The target is an HPt domain-containing protein from Rhodoblastus.

Target sequence: MSLAHDEQNRSAPSCPIDLVHLSRQTMGDRALEHEVLALFERQASHIGGKLTTLETGADHVVRADLAHKLKGSARAVGAFAVAKAAENYEHSARAGLMRAMDSRQLQEALAEALGALRELNG

Starting antibody Fv, numbered sequentially along each chain: VH: EVQLVESGGDLVKPGGSLKLSCAASRFNFRDSIMSWVRQTPDKRLEWVATIYLNPYDTYYPDSVKGRFTISRDNAKNTLYLQMSSLRSEDTAMYYCARRRISALAYWGQGTSVTVSS VL: DVVMTQTPLSLPVSLGDQASISCRSSQSLLDSNGNTYLHWYLQKPGQSPKVLMYKVSNRFSGVSDRFSGSGSGTDFTLKISRVEAEDLGVYFCSQYSYGRYTFGAGTKLELK

A model of the two together, with the target as the first chain:
């Protein structure tokens, strides 16, 4: 089931995945959309899990690299709130400045995107 | 659908301690930001704690900071609120809630805490 | 902290009436990303609060289109076009900013 099929049940401006972008990237191929979203879900879950198990203040380069990878994956599928939060997180981490607001905004964006993907698939 | 069931509310004396639990089911608890909110006898609502995806990232209002600790056990799908140095003004119905779009979108039934001599 | 002021505190109605509830914040709720996290909740008698509206004007899933929200900055309004028995209860507005929630005191919608 693709997010495009379910858009009647969601207010347009609050969808965590930009369905127009996704459709353009996949040329409207619903099977490819599903595969791309499934890959993003797995990668975002994996990176989210790693970020929650890393010690506070440890290895900010590892944190930045994980955020960079998440940013790219999110842009590819149209999860632009995740991508923007990951970009801010990456920038702070590379500077050695882990701000609570940047981390919380990333966690909020991840919670929304993963929740939407998993609940729609359930 | 989302299900949240609080427990552990009790009658305690001022200065006492109490630990509340919230059993979560029918959603991905690990990837959810969770909060505690209380409703005092005059029916006013007050946010009391939030825990993020990183379980070390917690946040509290000044009214409870230093006395209350929110925690989560993702393996058990359970949210906790450890309360200490309880005061009569902590008397309330305590709800756990799942955050969506920065709203407290899903609430449990609540568990009642009474702090009285 | 951001103070949320609701008026009226009690709103007697007849079924079928229009109803309007006001919520005012002590400071603007427009954030730096252009979002306004002003939410509405309904607590029916004997129940826990349930989310009704999010981000000013968006209905949560399953909420009747008889509910509409409006406003900006510091002034917000919830309207019910035709009150039904299931709408009775206490309405709370809330704001979220910088990780913190604050709530209005509630408006009790009740039969005359």
């Amino acid at each position: 089931m693709s997010l495009a099929h379910d858009e009647q049940n969601r207010s347009a401006p609050s969808c965590p995945i930009d369905l127009v972008h996704l459709s353009r990237q996949t040329m409207g191929d619903r099977a490819l959309e599903h595969e791309v979203l499934a890959l993003f879900e797995r990668q975002a879950s994996h990176i989210g899990g790693k970020l929650t198990t890393l010690e506070t203040g440890a290895d900010h380069v590892v944190r930045a690299d994980l955020a960079h990878k998440l940013k790219g994956s999110a842009r590819a599928v149209g999860a632009f709130a995740v991508a923007k939060a990951a970009e801010n997180y990456e920038h702070s981490a590379r500077a050695g400045l882990m701000r609570a607001m940047d981390s919380r905004q990333l966690q909020e964006a991840l919670a929304e995107a993963l929740g939407a993907l998993r609940e729609l698939n359930g | 659908e989302v299900q949240l069931v609080e427990s552990g509310g009790d009658l305690v004396k001022p200065g006492g301690s109490l630990k509340l639990s919230c059993a979560a089911s029918r959603f991905n608890f690990r990837d959810s930001i969770m909060s505690w909110v209380r409703q005092t006898p005059d029916k006013r609502l007050e946010w009391v704690a939030t825990i993020y995806l990183n379980p070390y990232d917690t946040y509290y209002p000044d009214s409870v900071k230093g006395r209350f600790t929110i925690s989560r056990d993702n393996a058990k799908n359970t949210l906790y609120l450890q309360m200490s140095s309880l005061r009569s003004e902590d008397t309330a119905m305590y709800y756990c809630a799942r955050r969506r779009i920065s709203a407290l979108a899903y609430w449990g039934q609540g568990t009642s805490v009474t702090v009285s001599s | 902290d951001v103070v949320m002021t609701q008026t009226p505190l009690s709103l007697p109605v007849s079924l079928g009436d229009q109803a309007s509830i006001s919520c005012r914040s002590s400071q603007s709720l427009l954030d730096s990303n252009g979002n306004t996290y002003l939410h509405w909740y309904l607590q029916k008698p004997g129940q826990s609060p349930k989310v009704l509206m999010y981000k000013v004007s968006n209905r949560f899933s399953g909420v009747s289109d008889r509910f509409s929200g409006s406003g900006s900055g510091t002034d917000f309004t919830l309207k019910i076009s035709r009150v039904e028995a299931e709408d009775l209860g206490v309405y709370f507005c809330s704001q979220y900013s910088y990780g913190r929630y604050t709530f209005g005191a509630g408006t009790k919608l009740e039969l005359k």

All structures here are models, and the binding effects estimated from them have not been tested in the lab.

## Variant 1: H:L53

H:L53->F is predicted to bind much worse than the starting design (H: and L: mark the heavy and light chains; target residues have no prefix). This CDR-H2 leucine rests against Q107 and hydrogen bonds to it through the backbone. Phenylalanine yields no reliable model of the complex, perhaps because its larger, rigid ring cannot fit at that spacing.

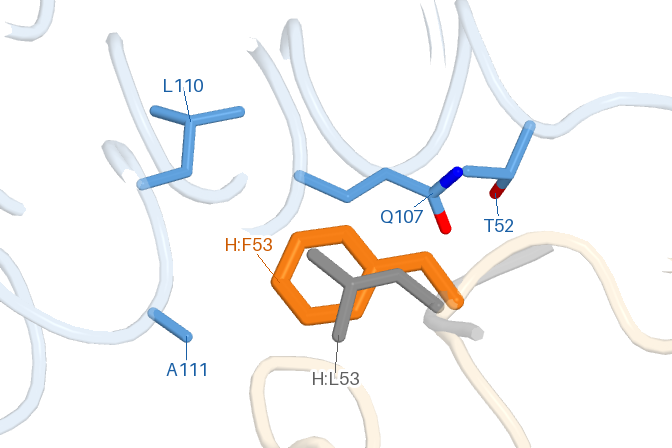
H:L53->F near T52, Q107, L110 and A111, with the old side chain gray, the new one orange and target residues blue. Dashes in these pictures mark polar contacts in a single prediction; some don't hold up in repeat predictions, and the text doesn't count them.

## Variant 2: H:D57

With H:D57->W, the antibody is expected to be a much weaker binder. The CDR-H2 aspartate lies against R104, forms a salt bridge with it and hydrogen bonds to Q107. Tryptophan has neither the charge nor the acceptor oxygens, a plausible cause, although the binding mode is too uncertain to show new contacts.

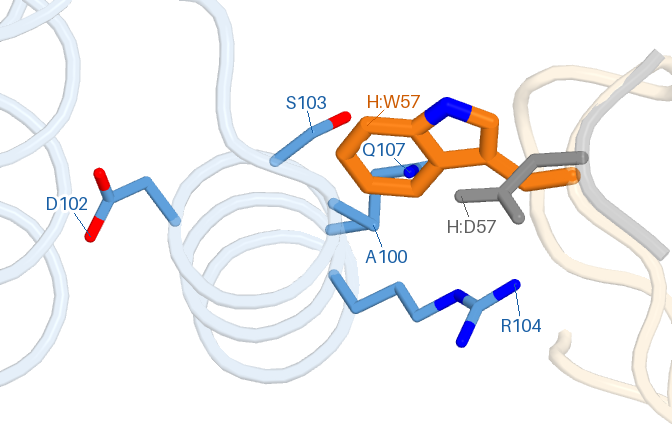
H:D57->W overlaid on the parent's pose, near S103, R104 and Q107.

## Variant 3: H:D57

H:D57->F is also predicted to bind far worse. Phenylalanine is smaller than tryptophan but cannot replace the polar bonds to R104 and Q107, and again no dependable pose emerges. The position seems to need something a large hydrophobic ring cannot supply.

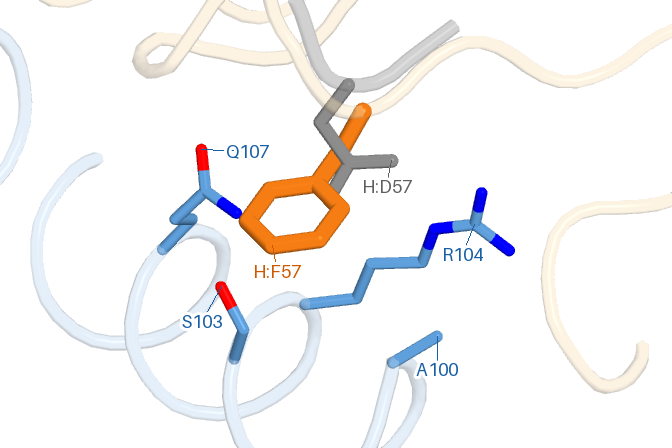
H:D57->F overlaid on the parent's pose, beside A100, S103, R104 and Q107.

## Variant 4: H:N28 and H:L53

A much weaker binder is expected from H:N28->D + H:L53->S. In the parent sequence, H:N28 in CDR-H1 touches R118 and H:L53 touches Q107. Aspartate might suit the arginine, while serine gives up the leucine's nonpolar surface, but the complex is too uncertain to interpret and neither mutation can be singled out.

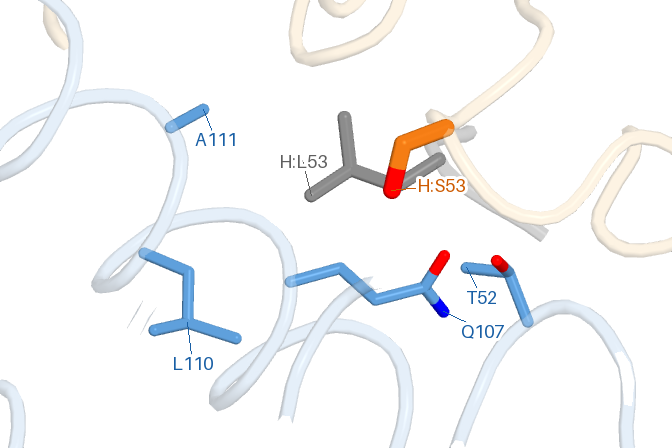
H:L53->S superimposed on the parent's pose, with T52, Q107, L110 and A111.

## Variant 5: H:N28

H:N28->V is predicted to bind better and becomes the parent sequence. Valine leans on R118 just as asparagine does, and its nonpolar branches may better match the aliphatic part of the arginine. The only new interaction brings H:R30 close to R118, a pairing of positive charges that does not explain the gain.

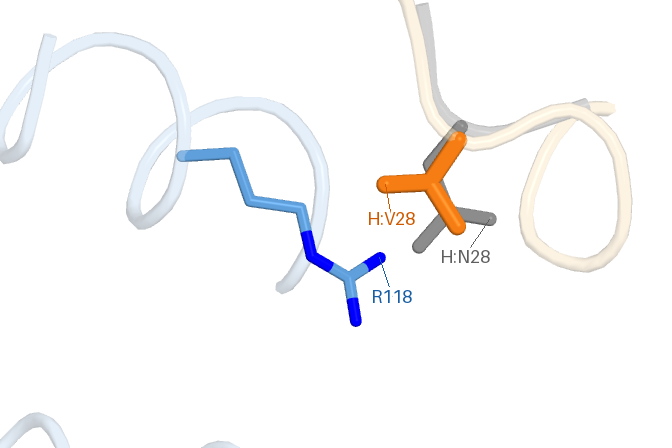
H:N28->V next to target R118.

## Variant 6: H:I101 and L:R100

H:I101->F + L:R100->S is predicted to bind about as well as the parent sequence, which stays in place. In CDR-H3, phenylalanine keeps the backbone hydrogen bond to E112 and adds contact with P16, without a net benefit for the pair. Neither arginine nor serine at the CDR-L3 position steadily engages the target.

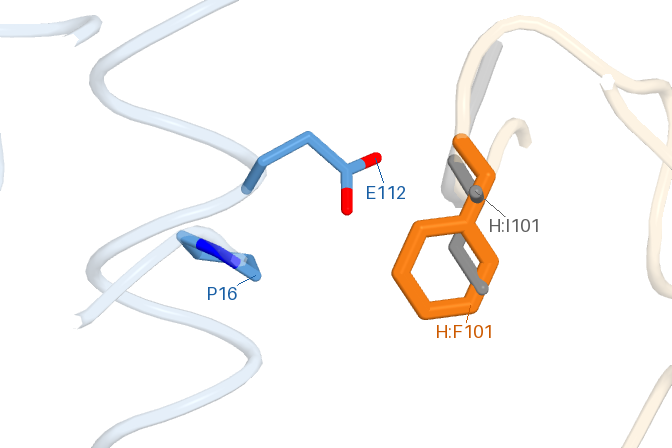
H:I101->F with target P16 and E112.

## Variant 7: H:R30

Predicted binding is essentially unchanged by H:R30->Q, so it is not kept. Glutamine removes the positive charge that CDR-H1 holds near R118 and makes no lasting contact itself. Any repulsion there is probably mild, as it often is between flexible side chains.

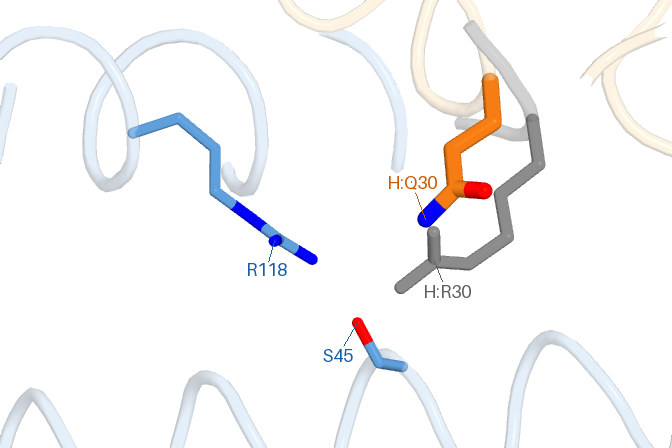
H:R30->Q near target S45 and R118.

## Variant 8: H:D57 and H:R99

H:D57->N + H:R99->S is expected to be a far weaker binder. The pair removes the charges behind two salt bridges, from H:D57 to R104 and from H:R99 in CDR-H3 to E108. Asparagine could in principle still bond to Q107, but no trustworthy pose is available to check, and either mutation could be responsible.

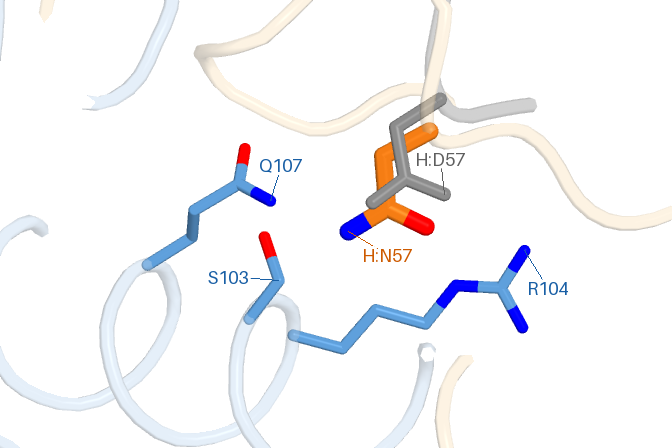
H:D57->N placed on the parent's pose, beside S103, R104 and Q107.

## Variant 9: H:I101 and L:G99

H:I101->L + L:G99->Q is expected to be a stronger binder, and both mutations carry forward. Leucine preserves the backbone hydrogen bond to E112, as phenylalanine does. In CDR-L3, glutamine reaches R104, where glycine makes no consistent contact. That added surface may account for the gain, though a better fit of leucine cannot be excluded.

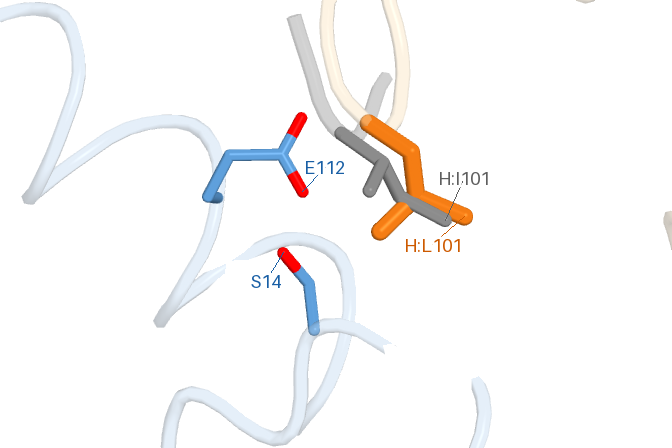
H:I101->L with target S14 and E112.

## Variant 10: H:Y52 and H:D57

Combining H:Y52->S + H:D57->N gives a variant predicted to bind far worse. In the current parent sequence, H:Y52 in CDR-H2 lies across R104, Q107 and E108 and hydrogen bonds to E108, while H:D57 retains only its bond to Q107. Serine is probably too small to cover that surface, but the pose is unresolved and asparagine may contribute too.

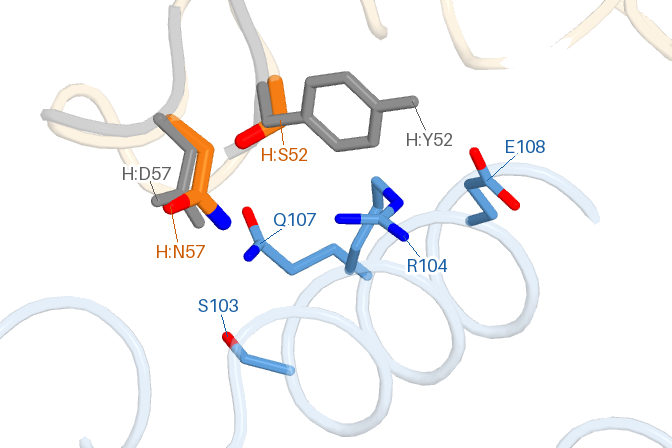
H:Y52->S + H:D57->N overlaid on the parent's pose, near R104, Q107 and E108.

## Variant 11: H:Y52 and H:Y106

H:Y52->W + H:Y106->L is predicted to bind worse. Tryptophan still covers R104 and Q107 but loses the tyrosine's packing and hydrogen bond with E108, while leucine drops a glancing CDR-H3 contact with E119. Elsewhere, L:Y96 loses its bond to E108, and H:D31 loses its bond to S45 and its packing against R118. An aromatic ring alone may not suffice at H:52, though the second mutation clouds that reading.

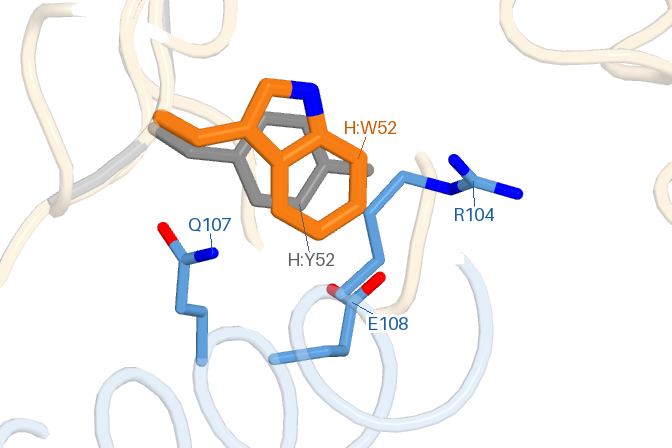
H:Y52->W beside target R104, Q107 and E108.

## Variant 12: H:N54 and L:Q99

H:N54->D + L:Q99->G is expected to be a much weaker binder. In CDR-H2, aspartate keeps the contact with T52 and the backbone hydrogen bond to Q107, while glycine only grazes R104 where glutamine packs against it. H:D31 loses packing with R118, and H:R99 gains some with E108. These modest shifts do not explain so large a drop; an extra negative charge near E55 is one possibility.

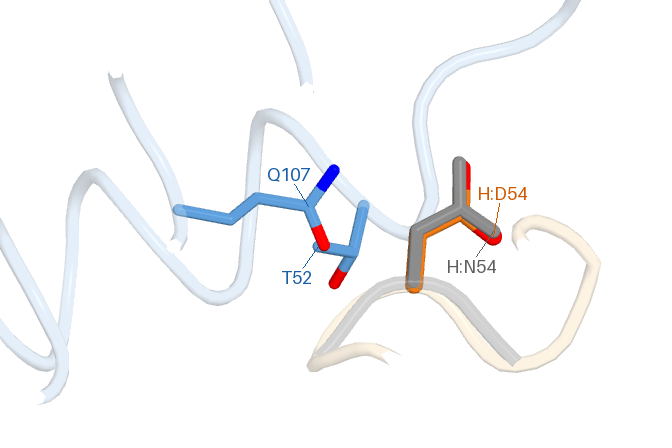
H:N54->D with target T52 and Q107.

## Variant 13: H:S102 and L:Y98

H:S102->Y + L:Y98->Q is predicted to bind better and takes over as the parent sequence. The CDR-H3 serine only brushes E112, whereas tyrosine is long enough to lie against E108 and hydrogen bond to it. Neither residue at L:98 holds a target contact, so the tyrosine is the likelier contributor, though it is not tested alone.

CDR-H2 contacts also shift. H:N54 gains a hydrogen bond to E55 and H:Y56 meets T56, while H:D57 comes near the similarly charged E55 and H:Y59 stops packing against R104.

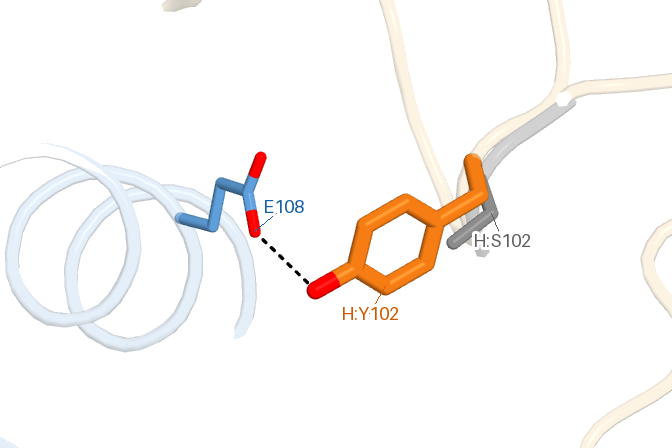
H:S102->Y next to target E108.

## Variant 14: H:V28 and H:Y102

The double reversion H:V28->N + H:Y102->S is expected to be a weaker binder. Asparagine does not hold the valine's contact with R118, and serine trades the tyrosine's interactions with E108 for a faint touch on E112. H:D31 loses its packing and salt bridge with R118, and H:R100 loses contact with G115, although H:Y59 returns to R104. This supports keeping the valine and tyrosine without separating their contributions.

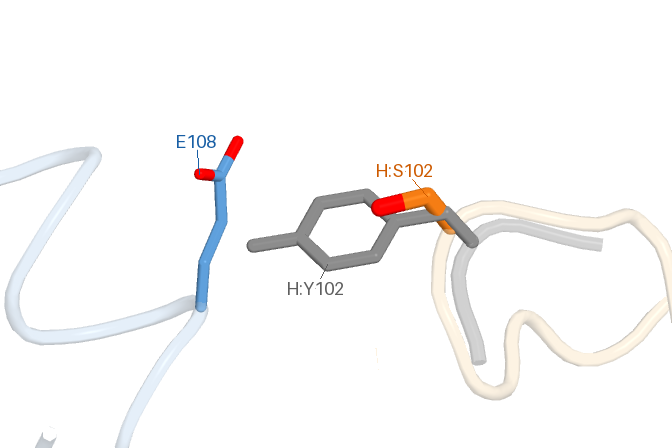
H:Y102->S with target E108.

## Variant 15: H:D57 and L:N58

With H:D57->E + L:N58->T, the antibody is predicted to bind much worse. Glutamate keeps the charge but loses the hydrogen bond to Q107, only skimming A100, R104 and Q107. The H:N54 bond to E55 and the H:Y56 contact with T56 disappear, while H:Y59 regains R104. Threonine in CDR-L2 gives up just a marginal contact with P13, so glutamate's extra length is the more plausible, though unproven, cause.

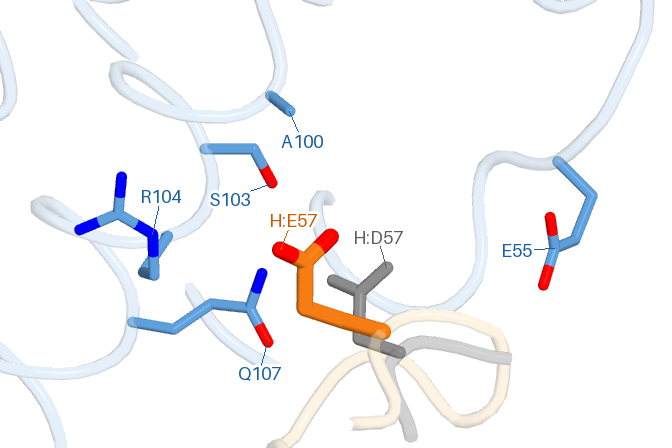
H:D57->E near target E55, A100, R104 and Q107.

## Variant 16: H:L53 and H:Y102

A far weaker binder is expected from H:L53->G + H:Y102->F, so the parent sequence stands. Glycine removes the side chain resting on Q107 and may loosen the loop, while phenylalanine lacks the hydroxyl for bonding to E108. The complex cannot be modeled with confidence, and the two effects cannot be told apart.

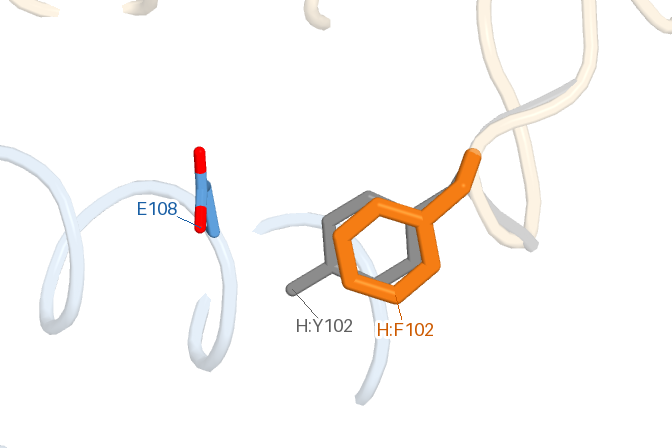
H:Y102->F superimposed on the parent's pose, next to E108.

## The resulting design

The best design overall carries H:N28->V + H:I101->L + H:S102->Y + L:Y98->Q + L:G99->Q. It is predicted to bind far better than the starting antibody, with a confidently modeled interface.

Final sequence: VH: EVQLVESGGDLVKPGGSLKLSCAASRFVFRDSIMSWVRQTPDKRLEWVATIYLNPYDTYYPDSVKGRFTISRDNAKNTLYLQMSSLRSEDTAMYYCARRRLYALAYWGQGTSVTVSS VL: DVVMTQTPLSLPVSLGDQASISCRSSQSLLDSNGNTYLHWYLQKPGQSPKVLMYKVSNRFSGVSDRFSGSGSGTDFTLKISRVEAEDLGVYFCSQYSQQRYTFGAGTKLELK

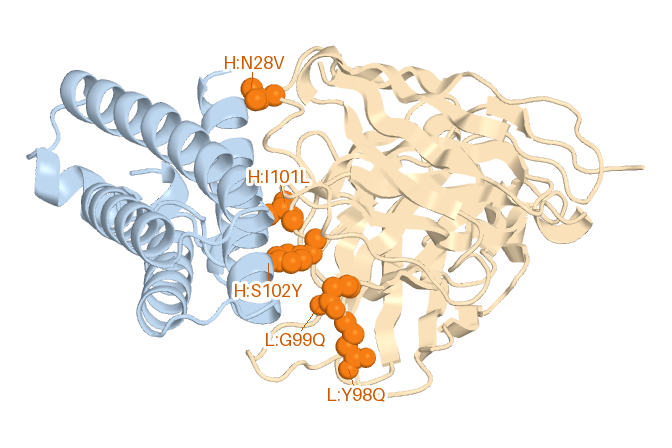
The whole final complex, with the target pale blue, the binder pale orange and side chains that differ from the start as orange spheres.

The predictions favor a binder that matches this charged helical surface, especially around Q107 and E108. At Q107, that means leucine at H:53, neutral asparagine at H:54 and short aspartate at H:57. At E108, it means hydrogen-bonding tyrosines at H:52, H:102 and L:96, a positive charge at H:R99 and nonpolar packing from H:I33.

Around that core, the favored design pairs H:R100 with E112 and E119, meets R118 with acidic H:D31 and small, nonpolar H:V28, and reaches R104 with L:Q99. H:30 appears tolerant, as does H:101, whose backbone bond to E112 survives with all three hydrophobic residues.

The predictions argue most against disturbing CDR-H2. Aromatic replacements at H:53 or H:57 are costly on their own, and every combination that alters H:52, H:53, H:54 or H:57 also fares worse, even when the substitution looks conservative.